Designing a minibinder against a Streptococcus flavin reductase family protein

Target sequence: MKKNFETSKLYYGFPVIILGYKDDNFGYNITTSSSSYTLGDMVVIGLYSPNNATKQIKQHNEFTLHIPQLNIMAEVEQAGFVSHRDKLEMTGFAYHLSEKVDAPILEACHLVFECVVEHVSEFGAYTNIVARIVGRQIDEDLLDDKGNLDHGRLNPLIYLGDGTARAYRQLDETVTPLGQFMKVKKQALRNNKEN

Starting binder sequence: STEALKQAIKYIKEKNPPLEEVKQLAAKQLGKEDAKLVFDKIEDRFGNSLDDEQIKKFAILVLEAKAENPGLPVSEFLQD

This is the structural model for those sequences.
Amino acid sequence: MKKNFETSKLYYGFPVIILGYKDDNFGYNITTSSSSYTLGDMVVIGLYSPNNATKQIKQHNEFTLHIPQLNIMAEVEQAGFVSHRDKLEMTGFAYHLSEKVDAPILEACHLVFECVVEHVSEFGAYTNIVARIVGRQIDEDLLDDKGNLDHGRLNPLIYLGDGTARAYRQLDETVTPLGQFMKVKKQALRNNKEN
Amino acid sequence: STEALKQAIKYIKEKNPPLEEVKQLAAKQLGKEDAKLVFDKIEDRFGNSLDDEQIKKFAILVLEAKAENPGLPVSEFLQD
């Protein structure tokens, strides 16, 4: 039985991400976010409009988007709590600059998207940024012998929860091949008919 | 003043006083309303999952931001 769920916050499972960007005050900076998705060469991110990162990304139109791993999450949480600080200095993350966009690439992150803003829209206190992915950088350790992504080695943290409490979840090791759910159900129906 | 705030931050980092003393120092340096904003935001973001040492660490991040940007209100340093 469904109920009305009165909340202004409901994260149903978004990867934790780090945005890198050009900052007029600090040179380069980072922030932690989550609300995002990709389709082809498009990425969309949702940001709180007053945040420094939002203002700087809107002005400079370029950024990097990183998928962090578990061992840096203490720094990632700190970067997501405070605004208007030099968060590259605060966290001590080693970085180099992208050759495709004017933004930092964090050496500790194993997957990075290089992005150029295409469209910006406002909704209440939030800014939606639609960007073109102009490059993708990935650590070799995430690739199999054929150069394809080994998704068992990519383990983003999933941010989820409501207005009362949020948490992180990791992906478990269960893998179901595409189409397998249909095969299992079809076999079960056949077995029932034989009874 | 900004110098007094910087001295309070240095003291907190060096002596690691109890959380209640950190709250009193924050109230003295930021004012009672702004100090309340900081600790309420920590509680809103993390609930009861943090121990005192972690609460002090997040508070220090905001105090440092204020010391570096004394002309901005404390609310500008609290990210949503």
């Amino acid at each position: 039985m469904k109920k009305n769920f009165e909340t202004s916050k409901l994260y149903y499972g978004f990867p934790v991400i780090i945005l890198g960007y050009k900052d007029d005050n600090f040179g380069y900076n980072i922030t932690t976010s989550s609300s995002s998705y990709t389709l082809g060469d498009m990425v969309v991110i949702g940001l709180y409009s007053p945040n420094n990162a939002t203002k700087q990304i809107k002005q400079h139109n370029e950024f990097t988007l990183h998928i962090p791993q578990l061992n840096i999450m203490a720094e990632v949480e700190q970067a997501g709590f405070v605004s208007h600080r030099d968060k590259l200095e605060m966290t001590g993350f080693a970085y180099h600059l992208s050759e495709k966009v004017d933004a930092p690439i964090l050496e500790a992150c194993h997957l990075v998207f290089e992005c150029v803003v295409e469209h910006v829209s406002e909704f209440g206190a939030y800014t939606n940024i639609v960007a073109r992915i102009v490059g993708r950088q990935i650590d070799e350790d995430l690739l199999d012998d054929k150069g394809n992504l080994d998704h068992g080695r990519l383990n983003p943290l999933i941010y989820l929860g409501d207005g009362t409490a949020r948490a992180y979840r990791q992906l478990d090791e269960t893998v179901t091949p595409l189409g397998q759910f249909m095969k299992v159900k079809k076999q079960a129906l056949r077995n029932n008919k034989e009874n | 003043s900004t110098e007094a705030l910087k001295q309070a931050i240095k003291y907190i980092k060096e002596k690691n006083p109890p959380l209640e003393e950190v709250k009193q120092l924050a109230a003295k340096q930021l004012g009672k309303e702004d100090a309340k904003l900081v600790f309420d935001k920590i509680e809103d973001r993390f609930g009861n999952s943090l121990d005192d040492e972690q609460i002090k660490k997040f508070a220090i991040l905001v105090l440092e931001a204020k010391a570096e940007n004394p002309g901005l209100p404390v609310s500008e340093f609290l990210q949503d």

Every structure and outcome here reflects a computed prediction of the interface, and none was measured in a laboratory.

1. In the starting binder, Leu61 on helix 4 rests against target Gln78 and Met90, while Ala65 touches target Arg85. Does L61E+A65D compromise predicted binding? Yes, severely, and the starting design remains the current lead. The mutant cannot be placed reliably on the target, perhaps because carboxylates are costly to bury where nonpolar side chains sat.

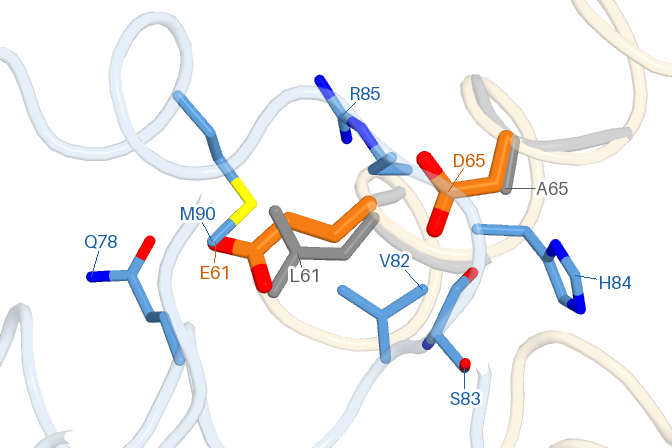
L61E+A65D is laid onto the earlier design's pose near target Gln78, Arg85 and Met90, with old side chains gray, new ones orange and target residues blue. Dashes in these pictures mark polar contacts in a single prediction; the discussion ignores those that don't recur across predictions.

2. In the binder's tail, Gln79 hydrogen-bonds to target Thr31, Lys87 and the Gly80 and Phe81 backbone, and Asp80 touches target Tyr48. Does Q79N+D80Q weaken or strengthen the modelled association? It strengthens it, and both edits are carried forward. Asn79 trades Lys87 for target Asn51 as a hydrogen-bond partner and also touches target Ser83. Gln80 stays against Tyr48 and bonds to Asn51 through its backbone. Engaging Asn51 may explain the gain, though neither edit can be credited alone.

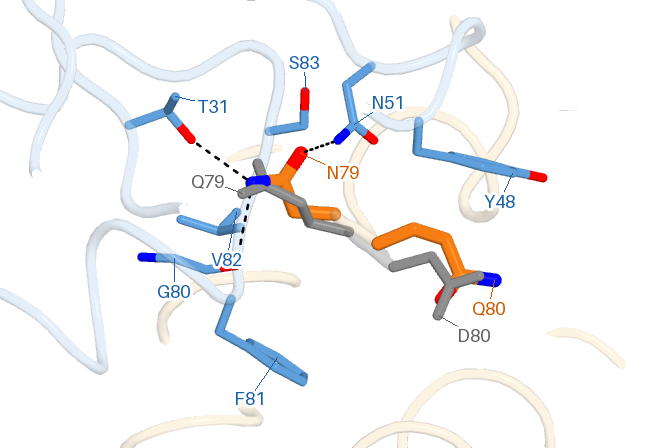
Q79N+D80Q is shown with target Thr31, Tyr48, Asn51 and Gly80 through Ser83.

3. Binder Phe46, on helix 3, lies against target Phe81, and loop residue Glu76 hydrogen-bonds to target His84. If F46V+E76T were made, would you expect a stronger or weaker binder? Much weaker, by prediction, so the current lead stays. No dependable pose emerges. Both replacements are shorter and may fall short of their partners.

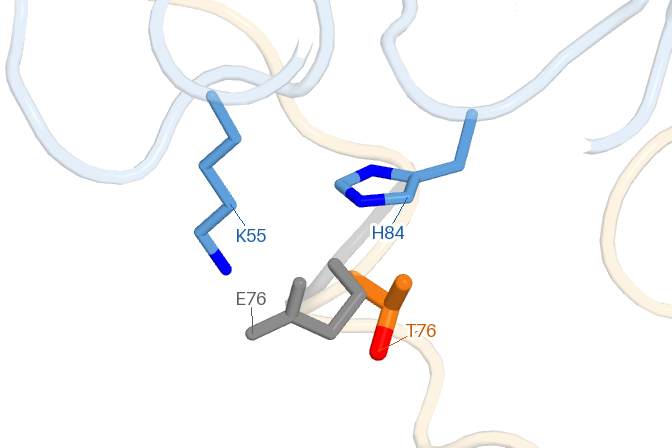
E76T is shown with target Lys55 and His84.

4. Binder loop residue Phe77 leans on target His84 and shares a backbone hydrogen bond with target Ser83. Is F77D predicted to compromise binding? Yes, greatly, and the edit is dropped. The mutant has no convincing placement, probably because a small, charged aspartate cannot replace the ring's broad contact with histidine.

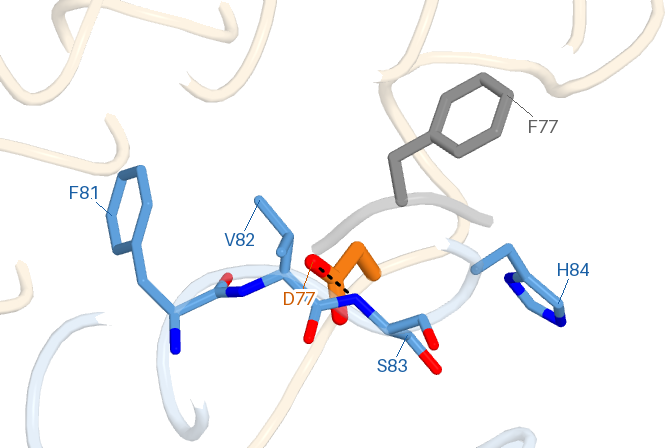
F77D appears beside target Phe81 through His84.

5. Binder Arg45, on helix 3, hydrogen-bonds to the target Gly80 backbone, while Leu61 nestles among target Gln78, Val82 and Met90. Does R45K+L61F weaken or strengthen the computed association? It weakens it sharply, and neither edit is kept. The binding geometry becomes uncertain. Lysine may miss the backbone that arginine reaches, or phenylalanine may crowd the leucine's site.

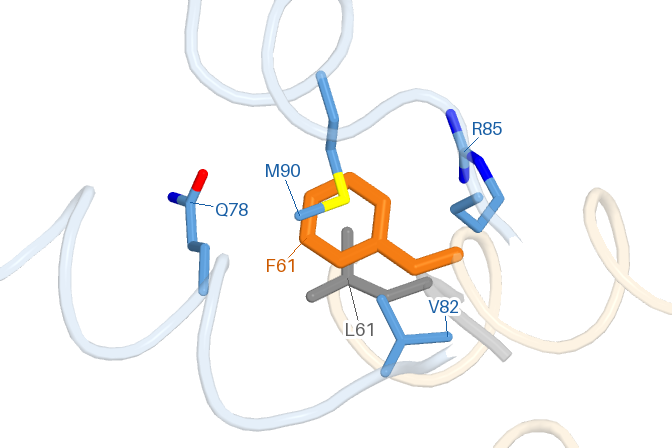
L61F is shown among target Gln78, Val82, Arg85 and Met90.

6. Binder Phe46 and loop residue Leu78 both press against target Phe81. With F46E+L78N, would you expect a stronger or weaker binder? Far weaker in the prediction, leaving the current lead in place. No reliable complex forms in the model, plausibly because polar side chains make a poor enclosure for the target's aromatic ring.

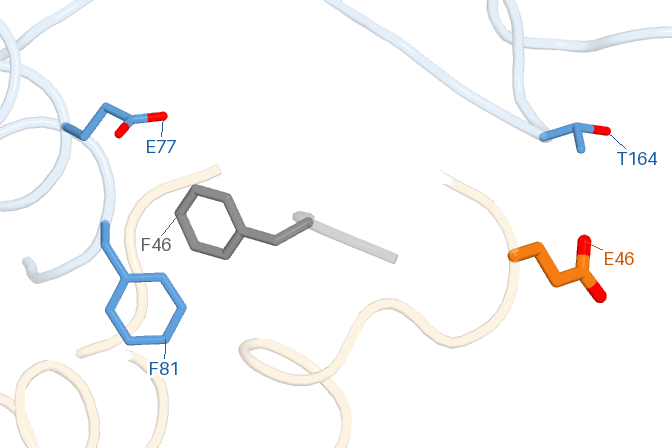
F46E is laid onto the earlier design's pose near target Glu77, Phe81 and Thr164.

7. Binder Phe77 still meets target His84 with its ring and target Ser83 with its backbone. Does F77Y compromise predicted binding? It doesn't; it strengthens it, and this mutant becomes the current lead. Tyr77 keeps the same contacts, which leave the gain unexplained. Together with the aspartate result, this suggests that the site favors an aromatic ring and has room for a hydroxyl.

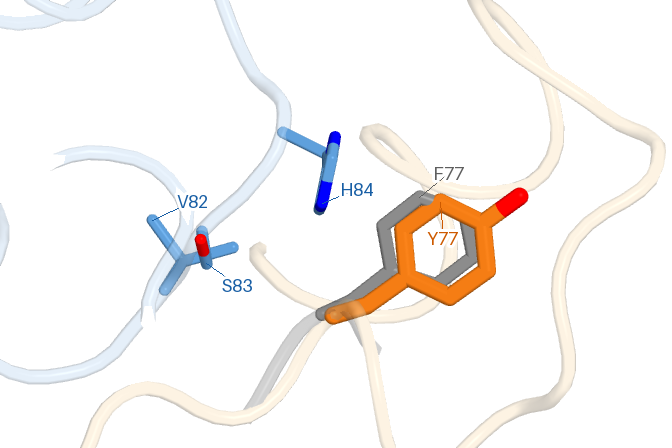
F77Y appears beside target Val82, Ser83 and His84.

8. On binder helix 4, Leu61 touches target Gln78 and Met90 and bonds through its backbone to target Arg85, which Glu68 only grazes. Does L61F+E68D weaken or strengthen the modelled association? It weakens it greatly, so both edits are discarded. Phe61 retains the leucine's contacts, while Asp68 has no lasting partner. These small changes hardly explain the drop, although a second poor result with Phe61 suggests that its bulk fits badly.

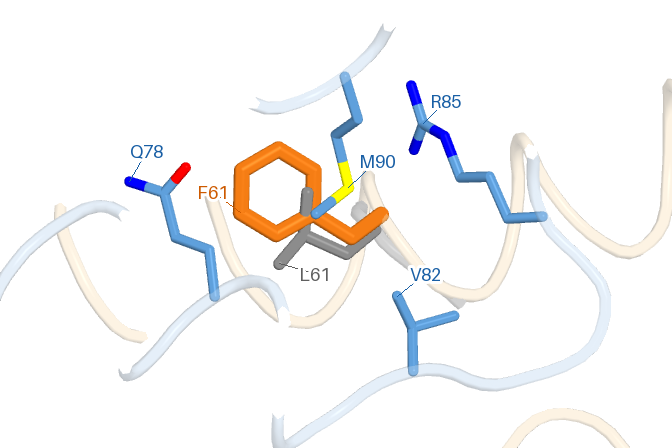
L61F is drawn with target Gln78, Val82, Arg85 and Met90.

9. Binder Asp44 on helix 3 forms a salt bridge with target Lys9, as Glu64 on helix 4 does with target Arg85. If D44E+E64M were made, would the predicted binding be stronger or weaker? Weaker, and the current lead holds. Glu44 keeps its bridge, but Met64 can only lie against Arg85. Binder Glu68 picks up a bridge to that arginine, while Leu61 loses its backbone bond to it and gains contact with target Val82. The rearrangement around Arg85 may be the cost.

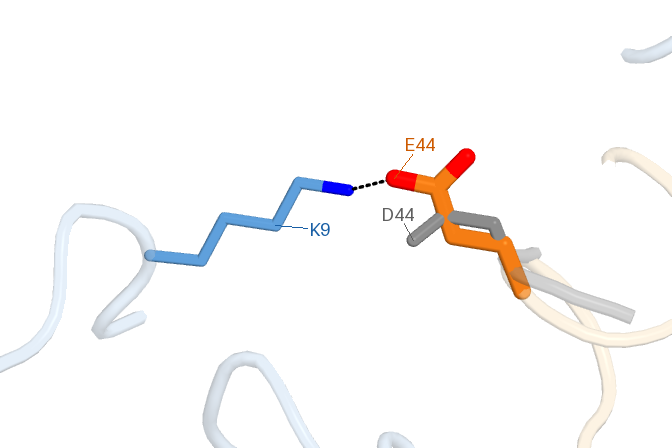
D44E is shown with target Lys9.

10. Binder Leu61 sits against target Gln78 and Met90, and loop residue Leu72 against target His84. Is L61Q+L72H expected to compromise binding? Yes, and the mutant is set aside. His72 still touches His84, and binder Asn69 gains a bond to that residue's backbone. Gln61 keeps Met90 but loses Gln78, so poorer nonpolar packing is a plausible cause.

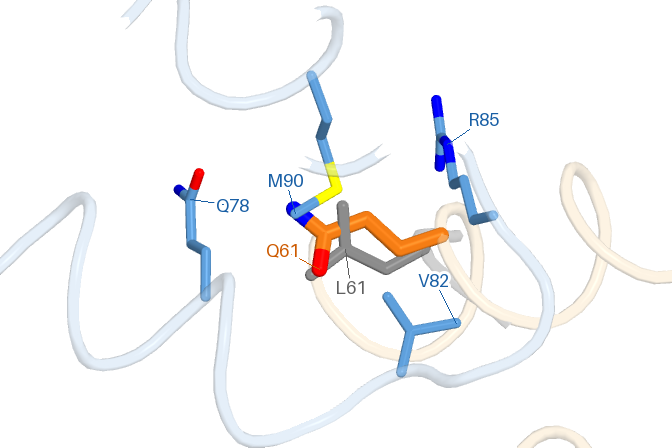
L61Q is shown among target Gln78, Val82, Arg85 and Met90.

11. Binder Leu61 spans target Gln78 and Met90, and Leu78 borders target Phe81. Does L61V+L78M weaken or strengthen the predicted association? It weakens it, and neither edit survives. Met78 keeps Phe81, but Val61 no longer reaches Gln78. Binder Asn79 also loses its hydrogen bonds to target Thr31 and Asn51. New contacts, including binder Arg45 with Phe81 and Lys57 with Gln78, apparently do not compensate.

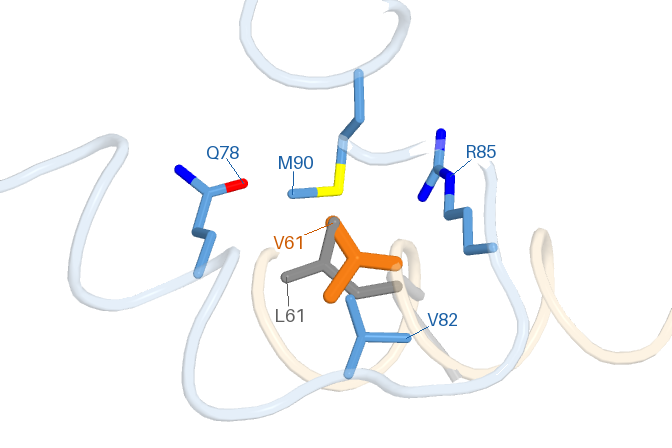
L61V is drawn with target Gln78, Val82, Arg85 and Met90.

12. Binder Lys28, on helix 2, makes no persistent contact with the target. If K28E were made, would you expect a stronger or weaker binder? Neither; predicted binding is comparable, and the current lead keeps its lysine. Glu28 also lacks a partner, so the charge reversal is probably too remote to matter.

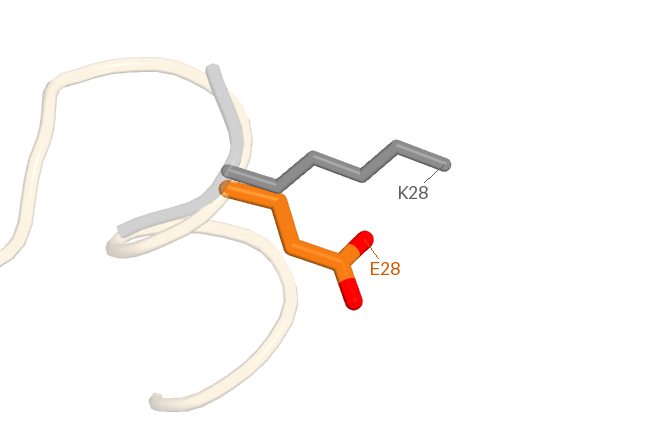
K28E is shown with no target residue near enough to draw.

13. Binder Arg45 hydrogen-bonds to target Gly80 and Arg166, while Asn79 bonds to target Thr31, Asn51, Gly80 and Phe81. Does R45V+N79Y compromise modelled binding? Yes, drastically, and the pair is rejected. No trustworthy pose remains. Valine lacks arginine's reach and side-chain donors, and tyrosine may be too large for the asparagine's polar niche.

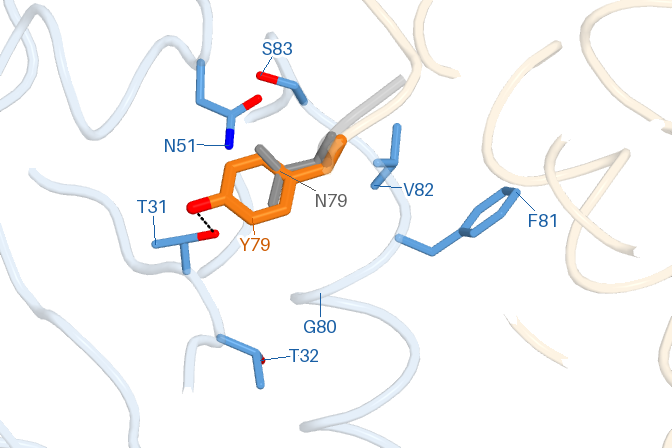
N79Y appears with target Thr31, Thr32, Asn51 and Gly80 through Ser83.

14. Binder Lys15 on helix 1 has no regular target partner, and loop residue Asn69 just brushes target Phe26 and His84. Does K15Q+N69T weaken or strengthen the computed association? It strengthens it, and both edits enter the current lead. Thr69 rests on His84 and hydrogen-bonds to its backbone. Neighboring binder Glu68 gains a salt bridge with target Arg85 and a bond to the target Asp86 backbone. Gln15 remains unengaged, making Thr69 the likelier contributor, though it is not tested alone.

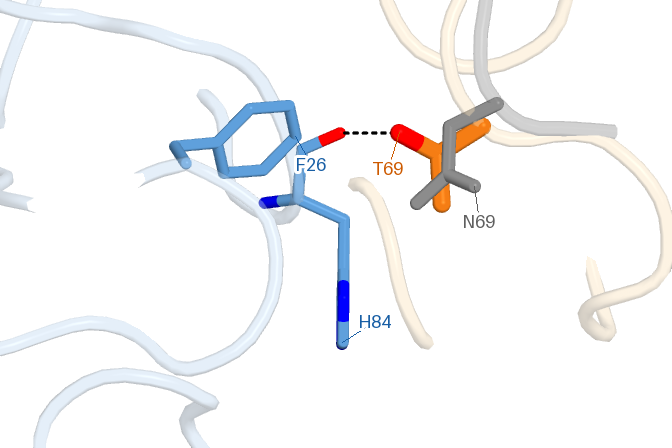
N69T is shown with target Phe26 and His84.

15. Binder Leu61 contacts target Gln78, Val82 and Met90, and Asn79 has the target Gly80 backbone among its hydrogen-bond partners. With L61S+N79D, would you expect a stronger or weaker binder? Weaker, as modelled, so the current lead stands. Ser61 hydrogen-bonds to target Arg85 but gives up the leucine's packing. Asp79 gains a salt bridge with target Lys87 but loses the Gly80 bond. The losses seem to outweigh the new charge pair.

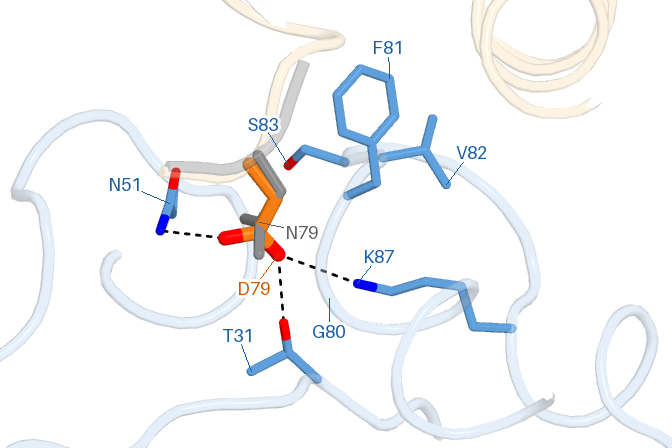
N79D appears with target Thr31, Asn51, Gly80, Phe81 and Lys87.

The best design overall is mutant 14, which carries K15Q+N69T+F77Y+Q79N+D80Q. Its interface is confidently modelled, and it is predicted to bind far better than the starting design.

Final binder sequence: STEALKQAIKYIKEQNPPLEEVKQLAAKQLGKEDAKLVFDKIEDRFGNSLDDEQIKKFAILVLEAKAETPGLPVSEYLNQ

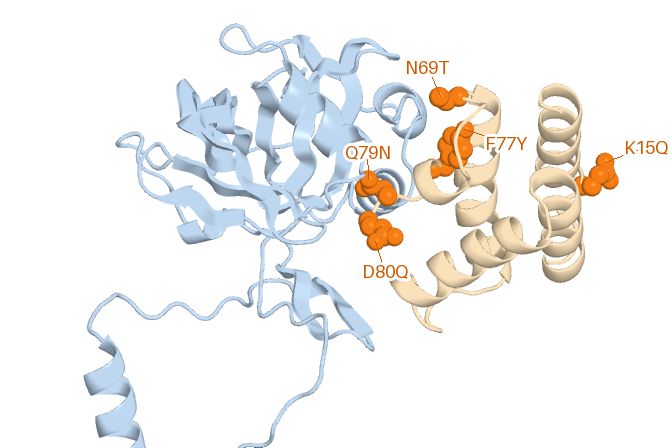
The whole final complex is shown with the target pale blue, the binder pale orange and side chains that differ from the start as orange spheres.

The predictions favor a binder that grips the target from Gly80 through Arg85. Target Phe81 is surrounded by largely nonpolar binder side chains, including Ile42, Phe46, Phe58, Val62 and Leu78. Target His84 suits an aromatic ring at binder position 77, preferably tyrosine, supported by Thr69 and Leu72. Acidic binder residues meet the target's positive charges: Glu64 and Glu68 at Arg85, Asp44 at Lys9, and Glu76 at Lys55. In the binder's tail, the neutral amides Asn79 and Gln80 are favored as a pair near target Asn51, while binder Arg45 reaches the Gly80 backbone.

The predictions also favor keeping leucine at binder position 61, against target Gln78, Val82 and Met90. Every mutant replacing it fares worse, although each carries a second edit. They argue against aspartate at binder position 77 and, less certainly because those edits come in pairs, against polar replacements around target Phe81, a bulky ring at binder position 79, and giving up binder Arg45 or Glu64.